The target is the large ribosomal subunit protein bL17, from the Terrabacteria group: MAYRKLGVDNKHRKSMLSNLTREILMKEEIKTTEARAKEARKFVDKMITYGKRGDLTSRRKALAFLRNDKEVVNKIFNDLAKRYETRNGGYTRIVKLQERIGDNTLIVSISLV

The starting binder is an antibody Fv: VH: EVQLVESGGGLVQPGGSLRLSCAASGLTISNDHMRWVRQAPGKGLEWVSLISKWGRTYYADSVKGRFIISRHNSKNILYLQMNSLRAEDTAVYFCARELKPTNALVWGQGTAVTVSA VL: DIQLTQSPSFLSASVGDRVTITCRASQGIYNELAWYQQKPGRAPKLLIYAASKLESGVPSRFSGSGSGTVFTLTISSLQPEDFATYYCQQTKSPNATFGQGTKLEIK

This is the structural model for those sequences.
Amino acid sequence: MAYRKLGVDNKHRKSMLSNLTREILMKEEIKTTEARAKEARKFVDKMITYGKRGDLTSRRKALAFLRNDKEVVNKIFNDLAKRYETRNGGYTRIVKLQERIGDNTLIVSISLV
Amino acid sequence: EVQLVESGGGLVQPGGSLRLSCAASGLTISNDHMRWVRQAPGKGLEWVSLISKWGRTYYADSVKGRFIISRHNSKNILYLQMNSLRAEDTAVYFCARELKPTNALVWGQGTAVTVSA
Amino acid sequence: DIQLTQSPSFLSASVGDRVTITCRASQGIYNELAWYQQKPGRAPKLLIYAASKLESGVPSRFSGSGSGTVFTLTISSLQPEDFATYYCQQTKSPNATFGQGTKLEIK
Repeated sequence: MAYRKLGVDNKHRKSMLSNLTREILMKEEIKTTEARAKEARKFVDKMITYGKRGDLTSRRKALAFLRNDKEVVNKIFNDLAKRYETRNGGYTRIVKLQERIGDNTLIVSISLV
Repeated sequence: EVQLVESGGGLVQPGGSLRLSCAASGLTISNDHMRWVRQAPGKGLEWVSLISKWGRTYYADSVKGRFIISRHNSKNILYLQMNSLRAEDTAVYFCARELKPTNALVWGQGTAVTVSA
Repeated sequence: DIQLTQSPSFLSASVGDRVTITCRASQGIYNELAWYQQKPGRAPKLLIYAASKLESGVPSRFSGSGSGTVFTLTISSLQPEDFATYYCQQTKSPNATFGQGTKLEIK
């Protein structure tokens, strides 16, 4: 049977996803596992959608998730929102690179389109 | 069913002003990204301006600071205010709606603007 | 800005011919390209969107292909009504850009 250990793992996972999302938005291309890339993609899309809405509520939500990193939030609202103004979602591309030997974990590149 | 009908074109002197209108039917313009695109006589297509469904506006460098895109949502009309007109602004001006999700364009018939001394 | 270059700029062909027009983008745009037909004195008409998808009501002799930076429009059997100017347009960025056009004349 599965055991409950999710409380600490969830906080750590959210922090990792926040950091990974920040890196994707700032660097615009990174390498990571396929599982992490697919999870981070959801938050990247959400952050860019907040920037496109442009309202104060969306800005506050972006700041909260990105732990008040004003640099990345400003990039979202001033650059990425304009860059993707007419795009209808799907702001990232995931490209398979290689499988890790032993466990076949797929390493991918995730980038902004 | 969807129709975009431009009006307000005409002959104007350099330095003058003109306001183009695009009346829309069969769609609600505030739900779509809307554009102006122009075509000088015998030349290709050149985008001019965009107003996004979110209200953000964009301009080609050649018209920035002189042209203002706007819309009147309840009248369902898109506008292009053209100020400080120059001879090189002479063109047919098309109103266009961006299709979702592809962002390809559906065009009105165009209205002609001639800027000549 | 993303630049689009069409080739050829001018094309003369006979009814029944297969015709190909190329559009090259200055940077990758994946499949975010549309093709338009414009007859003299008229507004452009959408033919192809998403590089390869045929717009409703457009004859099946029109097709599009390509991805990344190189795209083609093909007319498999040219008809008299296909005399027009053809434009590509990138749909990736809000700063929409068009190719310079390809004028197709029928002989």

The site on bL17 includes a polar loop of Glu85, Thr86, Arg87 and Asn88. Nearby are two basic helical patches, Gly51 to Arg53 and Ala81 to Arg83, along with Arg93 on a strand and the terminal Val113.

Antibody residues are marked heavy or light and numbered sequentially along each chain; all others belong to the target. Every structure here is a computational prediction, and every outcome is calculated from its interface rather than measured.

## Round 1: Heavy Y58K

Problem: What does heavy Y58K, in CDR-H2, do to the starting design?

Solution: It is computed to be strongly unfavorable. Heavy Tyr58 rests against target Lys82 and Glu85 and hydrogen-bonds to the latter, while the lysine variant has no reliable pose. Lysine could complement Glu85, but may fit poorly beside the positive Lys82.

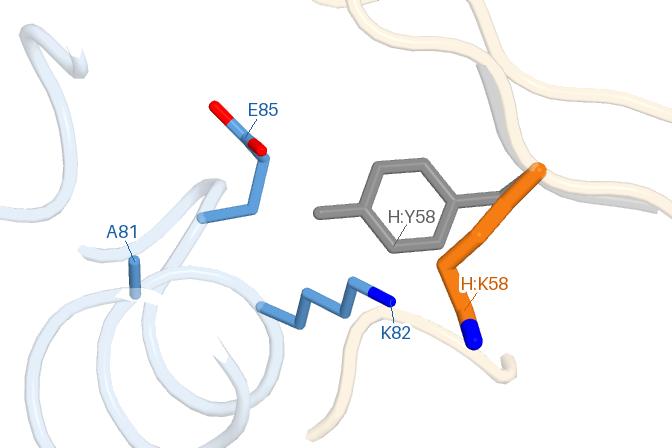
Heavy Y58K overlaid on the earlier pose, with the old side chain gray, the new one orange, and target Ala81, Lys82 and Glu85 blue. Only one of the repeated predictions is pictured each time, with dashes for its possible hydrogen bonds; only those that persist from model to model count as bonds in the text.

## Round 2: Heavy Y58Q

Problem: How does an uncharged replacement, heavy Y58Q, fare?

Solution: This too is computed to be strongly unfavorable, and the antibody cannot be placed with confidence. Glutamine can form hydrogen bonds, so the ring's packing against Lys82 and Glu85 may be what is missed.

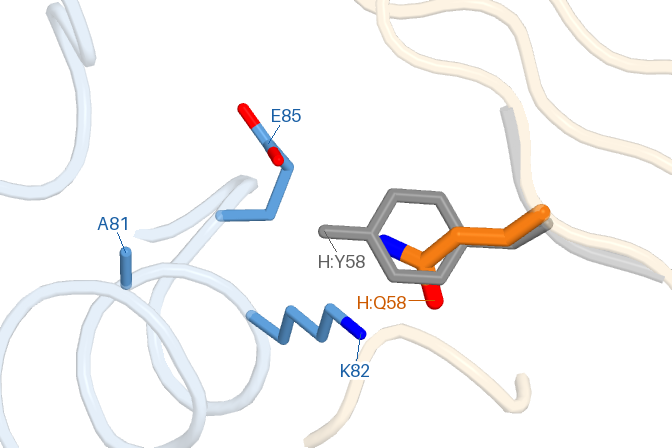
Heavy Y58Q overlaid on the earlier pose, near target Lys82 and Glu85.

## Round 3: Light P94T

Problem: What happens with light P94T, in CDR-L3?

Solution: The computed effect is neutral, so proline stays. Its packing on Glu85 gives way to threonine's hydrogen bonds with the backbone of Lys82 and Arg83, while heavy Trp54 loses contact with Arg53. Gains and losses appear to cancel.

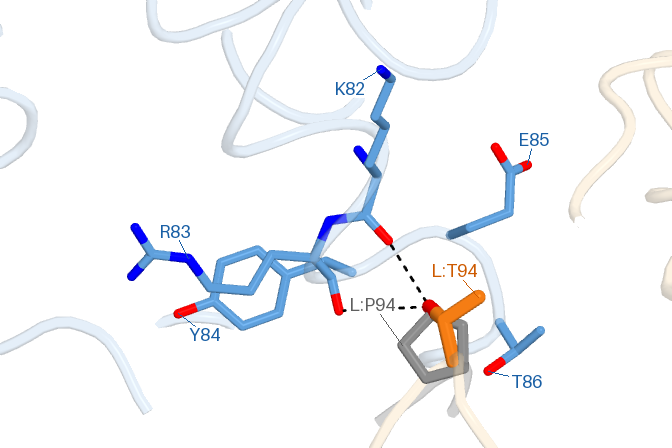
Light P94T beside target residues Lys82 through Thr86.

## Round 4: Heavy Y58I and E98Q

Problem: What if heavy Y58I is paired with heavy E98Q, in CDR-H3?

Solution: The pair is computed to be neutral and is not kept. Isoleucine still packs against Glu85, without tyrosine's hydrogen bond or Lys82 contact, and heavy position 98 only grazes Thr86 either way. Light Pro94 gains contact with Thr86, but heavy Trp54 leaves Arg53 and heavy Pro101 leaves Asn88. Hydrophobic packing may suffice at heavy 58, unless the second mutation is compensating.

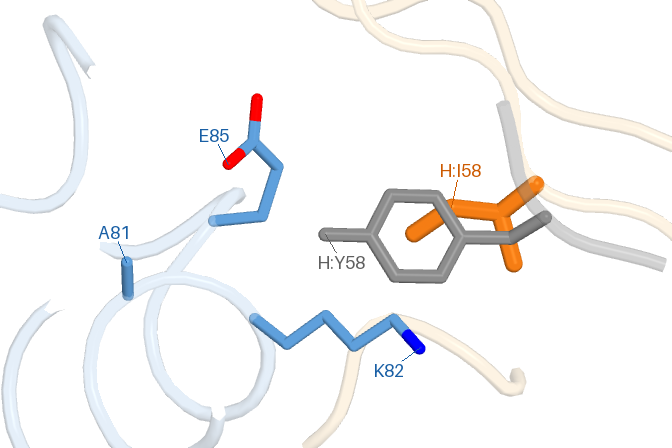
Heavy Y58I with target Ala81, Lys82 and Glu85.

## Round 5: Heavy R56K, light Y30V and S93M

Problem: How do heavy R56K (CDR-H2), light Y30V (CDR-L1) and light S93M (CDR-L3) combine?

Solution: They are computed to be strongly unfavorable, with no dependable pose. Heavy Arg56 both forms a salt bridge with Glu85 and hydrogen-bonds to the Lys52 backbone, a double role lysine may struggle to fill. Light Tyr30 lies against Arg93 and light Ser93 brushes Thr86, so their replacements could contribute too.

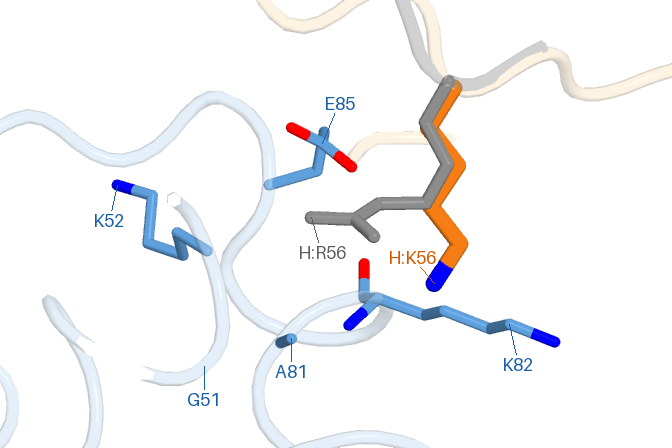
Heavy R56K overlaid on the earlier pose, near target Lys52, Lys82 and Glu85.

## Round 6: Heavy P101L and N103A, light S93I

Problem: What follows from heavy P101L and N103A, in CDR-H3, plus light S93I?

Solution: The computed result is unfavorable, and the pose is uncertain. In the starting design, heavy Pro101 holds Asn88 through packing and a backbone hydrogen bond, and heavy Asn103 hydrogen-bonds to Thr86 and Asn88. Losing the asparagine's amide is a plausible cost, though no mutation is isolated.

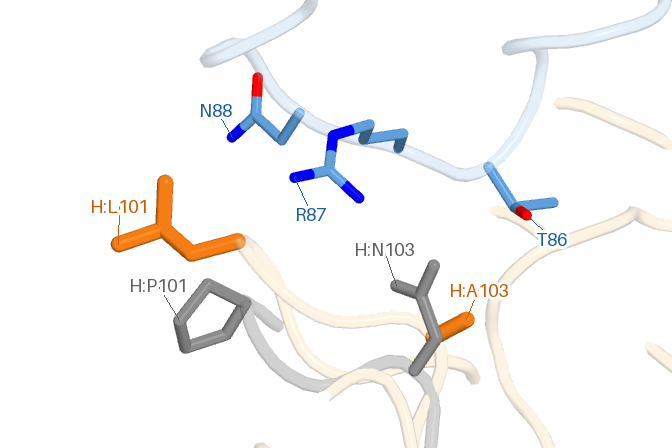
Heavy N103A and P101L with target Thr86, Arg87 and Asn88.

## Round 7: Heavy W54Y and K100D

Problem: What do heavy W54Y (CDR-H2) and K100D (CDR-H3) do together?

Solution: They are computed to be favorable, giving a new best design so far. Tyrosine preserves tryptophan's packing on Lys52 and Arg53. Aspartate hydrogen-bonds to Asn88, which lysine hardly reached, while heavy Asn103 gives up its own bond there. Negative charge may also suit this basic target, but the credit cannot be divided.

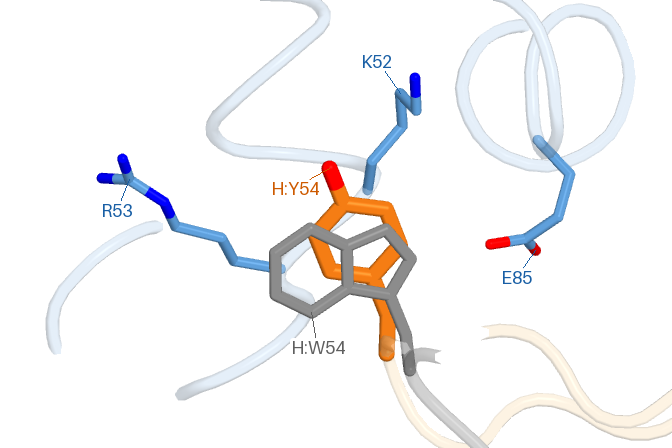
Heavy W54Y with target Lys52, Arg53 and Glu85.

## Round 8: Heavy E98H and T102D, light P94H

Problem: What comes of adding heavy E98H and T102D, in CDR-H3, with light P94H?

Solution: The trio is computed to be favorable and is carried forward. Light His94 trades proline's Glu85 packing for a hydrogen bond to the Lys82 backbone. Heavy His98 sits against Thr86 as the glutamate did, and heavy position 102 has no stable contact before or after. Light Tyr30 regains Arg93, while heavy Leu50 loses Thr86. Threonine reached the same backbone in round 3 without benefit, so that bond alone is an incomplete explanation.

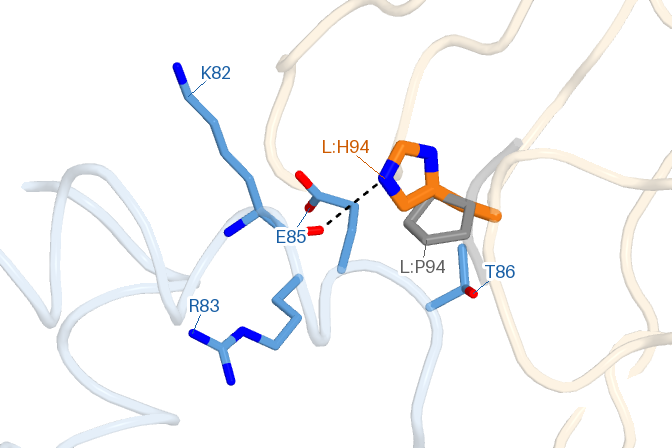
Light P94H with target Lys82, Arg83, Glu85 and Thr86.

## Round 9: Heavy H33N and Y58F

Problem: How does the design respond to heavy H33N, in CDR-H1, with heavy Y58F?

Solution: The change is computed to be unfavorable. Asparagine keeps histidine's packing on Thr86. Phenylalanine stays against Glu85 but loses Lys82 and, lacking a hydroxyl, the Glu85 hydrogen bond. That is the likelier cost, despite new contacts from heavy Leu50 to Thr86 and heavy Lys53 to Asn88.

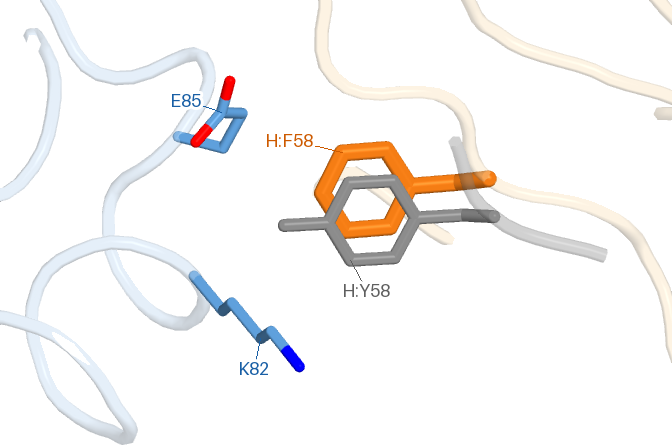
Heavy Y58F with target Lys82 and Glu85.

## Round 10: Heavy Y58H and N103F, light E32I

Problem: What about heavy Y58H and N103F alongside light E32I, in CDR-L1?

Solution: This set is computed to be strongly unfavorable and yields no trustworthy pose. It replaces the tyrosine bonded to Glu85, the asparagine bonded to the Thr86 backbone, and the glutamate that forms a salt bridge with Arg87. Any of these polar pairings could matter.

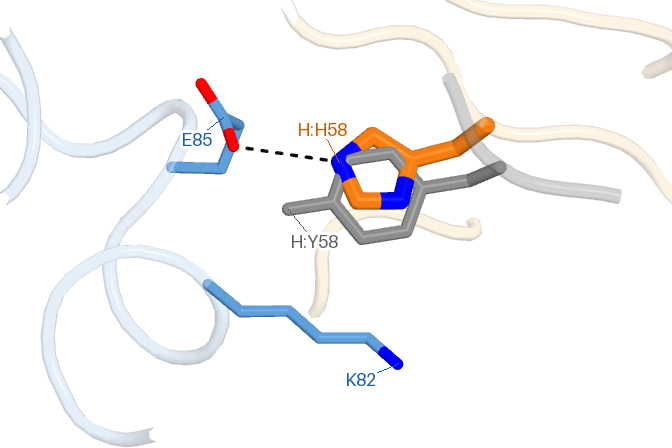
Heavy Y58H with target Lys82 and Glu85.

## Round 11: Heavy R56E and N103S

Problem: Where do heavy R56E and N103S take the design?

Solution: The computed outcome is strongly unfavorable, with the pose unresolved. Reversing the charge of heavy Arg56 would turn its salt bridge with Glu85 into likely repulsion. Serine may also be too short to reach Thr86 as heavy Asn103 does.

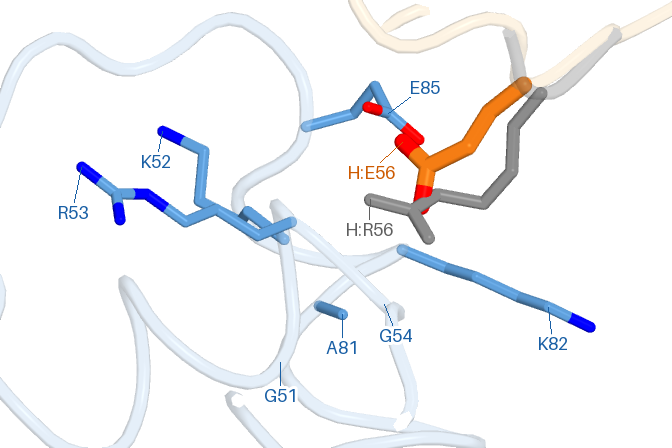
Heavy R56E overlaid on the earlier pose, near target Lys52, Arg53 and Glu85.

## Round 12: Light Y30N

Problem: What does light Y30N do on its own?

Solution: It is computed to be neutral, and tyrosine remains. The ring lies against Arg93, whereas asparagine finds no lasting partner. That contact seems to contribute little in this design.

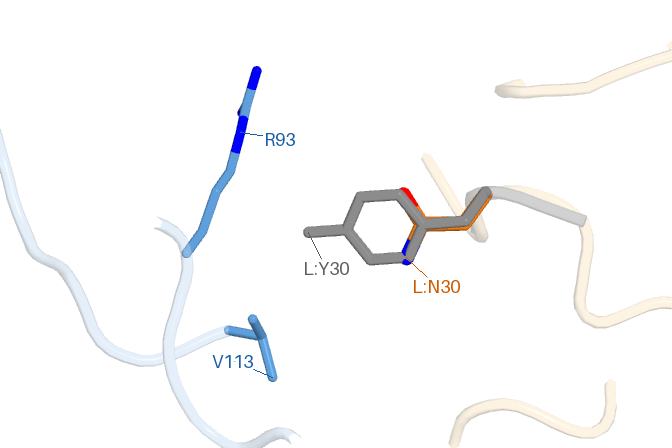
Light Y30N with target Arg93 and Val113.

## Round 13: Heavy Y54R, L99I and D100K

Problem: How does heavy Y54R fare with heavy L99I and D100K, both in CDR-H3?

Solution: Together they are computed to be strongly unfavorable. Arginine keeps tyrosine's Lys52 contact but brings positive charge close to Arg53. Heavy Lys100 loses aspartate's now faint touch on Asn88, and heavy position 99 stays without a steady partner. Heavy Arg56 stops packing on Lys52, though heavy Asn103 gains a bond to Thr86. Repulsion from the basic target is a plausible cause.

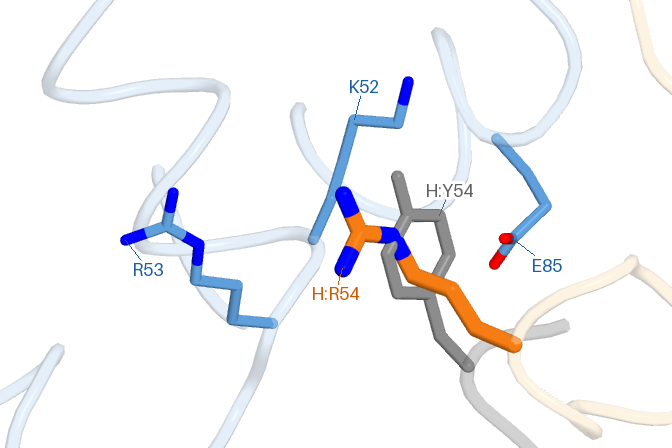
Heavy Y54R with target Lys52, Arg53 and Glu85.

## Round 14: Heavy S52R and K53R

Problem: What is the effect of heavy S52R and K53R, neighbors in CDR-H2?

Solution: The pair is computed to be strongly unfavorable, and no convincing pose emerges. Heavy Ser52 nestles against Glu85 and hydrogen-bonds to it, while heavy Lys53 only skims Asn88. Arginine may be too bulky for the serine's place, even with a charge that complements Glu85.

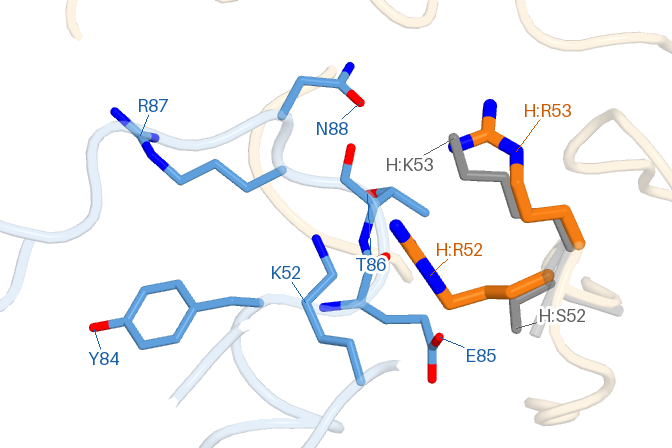
Heavy S52R and K53R overlaid on the earlier pose, near target Lys52, Glu85 and Asn88.

## Round 15: Heavy R56M, Y58K and P101L

Problem: What happens when heavy R56M, Y58K and P101L arrive together?

Solution: The combination is computed to be strongly unfavorable, leaving the placement in doubt. Methionine cannot reproduce arginine's salt bridge to Glu85, and leucine replaces the proline that holds Asn88. Heavy Y58K was damaging alone in round 1, so it may account for much of this.

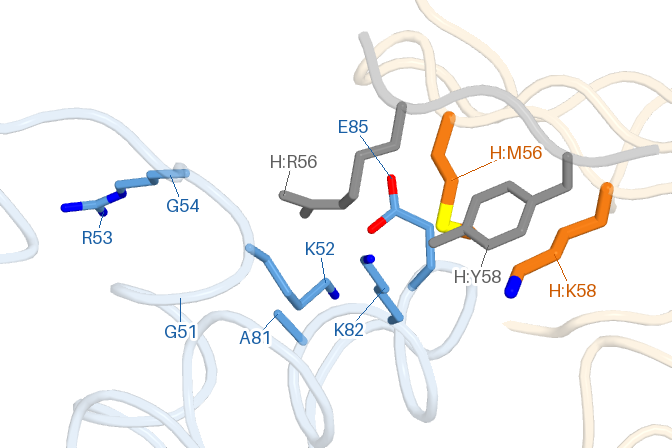
Heavy R56M and Y58K with target Lys52, Lys82 and Glu85.

## Round 16: Heavy Y54R

Problem: What does heavy Y54R do without other mutations?

Solution: Alone, it is still computed to be strongly unfavorable. Arginine packs on Lys52 as tyrosine does, but heavy Arg56 loses both its packing there and its hydrogen bond to that backbone. Extra positive charge beside this basic patch probably unsettles the neighboring contacts.

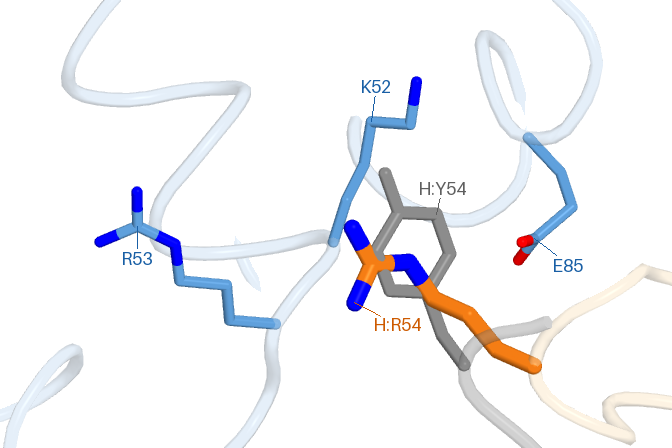
Heavy Y54R beside target Lys52, Arg53 and Glu85.

## Round 17: Light K92F

Problem: How does light K92F, in CDR-L3, change things?

Solution: The mutation is computed to be favorable and joins the best design so far. Lysine has no stable target contact, whereas phenylalanine packs against Val113. The gain probably comes from this hydrophobic pairing, perhaps helped by removing a positive charge.

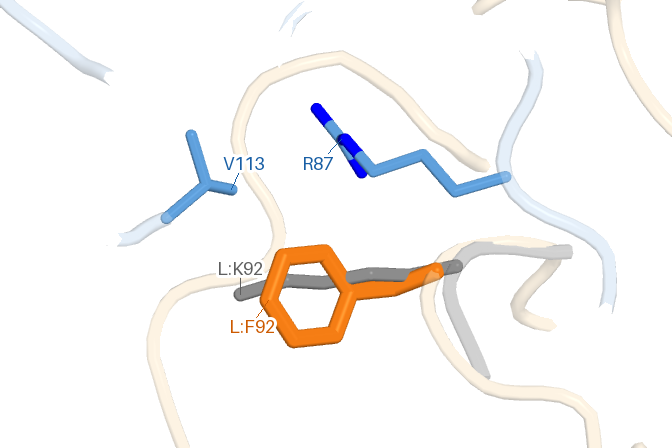
Light K92F with target Arg87 and Val113.

## Round 18: Light S93I

Problem: What does light S93I do one position along?

Solution: Its computed effect is neutral, so serine stays. Serine only brushes Thr86, and isoleucine makes no persistent contact. The added hydrophobic surface apparently has nothing to meet.

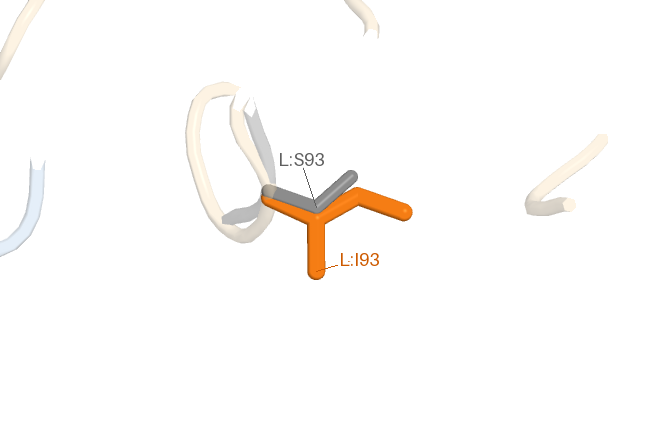
Light S93I, with no target residue close enough to be drawn.

## What the target wants

The best design overall carries heavy W54Y, E98H, K100D and T102D with light K92F and P94H. It is computed to be far more favorable than the start, with a confidently predicted interface.

Its sequence is: VH: EVQLVESGGGLVQPGGSLRLSCAASGLTISNDHMRWVRQAPGKGLEWVSLISKYGRTYYADSVKGRFIISRHNSKNILYLQMNSLRAEDTAVYFCARHLDPDNALVWGQGTAVTVSA VL: DIQLTQSPSFLSASVGDRVTITCRASQGIYNELAWYQQKPGRAPKLLIYAASKLESGVPSRFSGSGSGTVFTLTISSLQPEDFATYYCQQTFSHNATFGQGTKLEIK

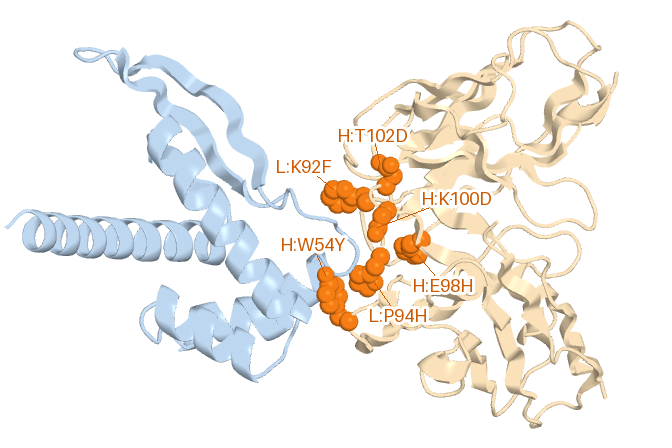
The final complex, with the target pale blue, the binder pale orange and side chains that differ from the start as orange spheres.

The predictions favor a binder built around target Glu85, held by a small serine at heavy 52, a tyrosine at heavy 58 and an arginine at heavy 56 that also reaches Lys52. An uncharged aromatic at heavy 54 suits the adjacent basic patch.

Along the rest of the target loop, the favored design packs heavy His33, His98 and Asn103 against Thr86, with the asparagine also bonding to its backbone. Heavy Asp100 and Pro101 hydrogen-bond to Asn88, and light Glu32 pairs with Arg87. Light His94 reaches the Lys82 backbone. These residues were introduced or replaced only in groups, so their individual worth is less certain than that of the hydrophobic ring at light 92, against Val113.

Light positions 30 and 93 appear more forgiving. The predictions argue against arginine at heavy 54, lysine or glutamine at heavy 58, and combinations that crowd heavy 52 or replace heavy Arg56 or Asn103.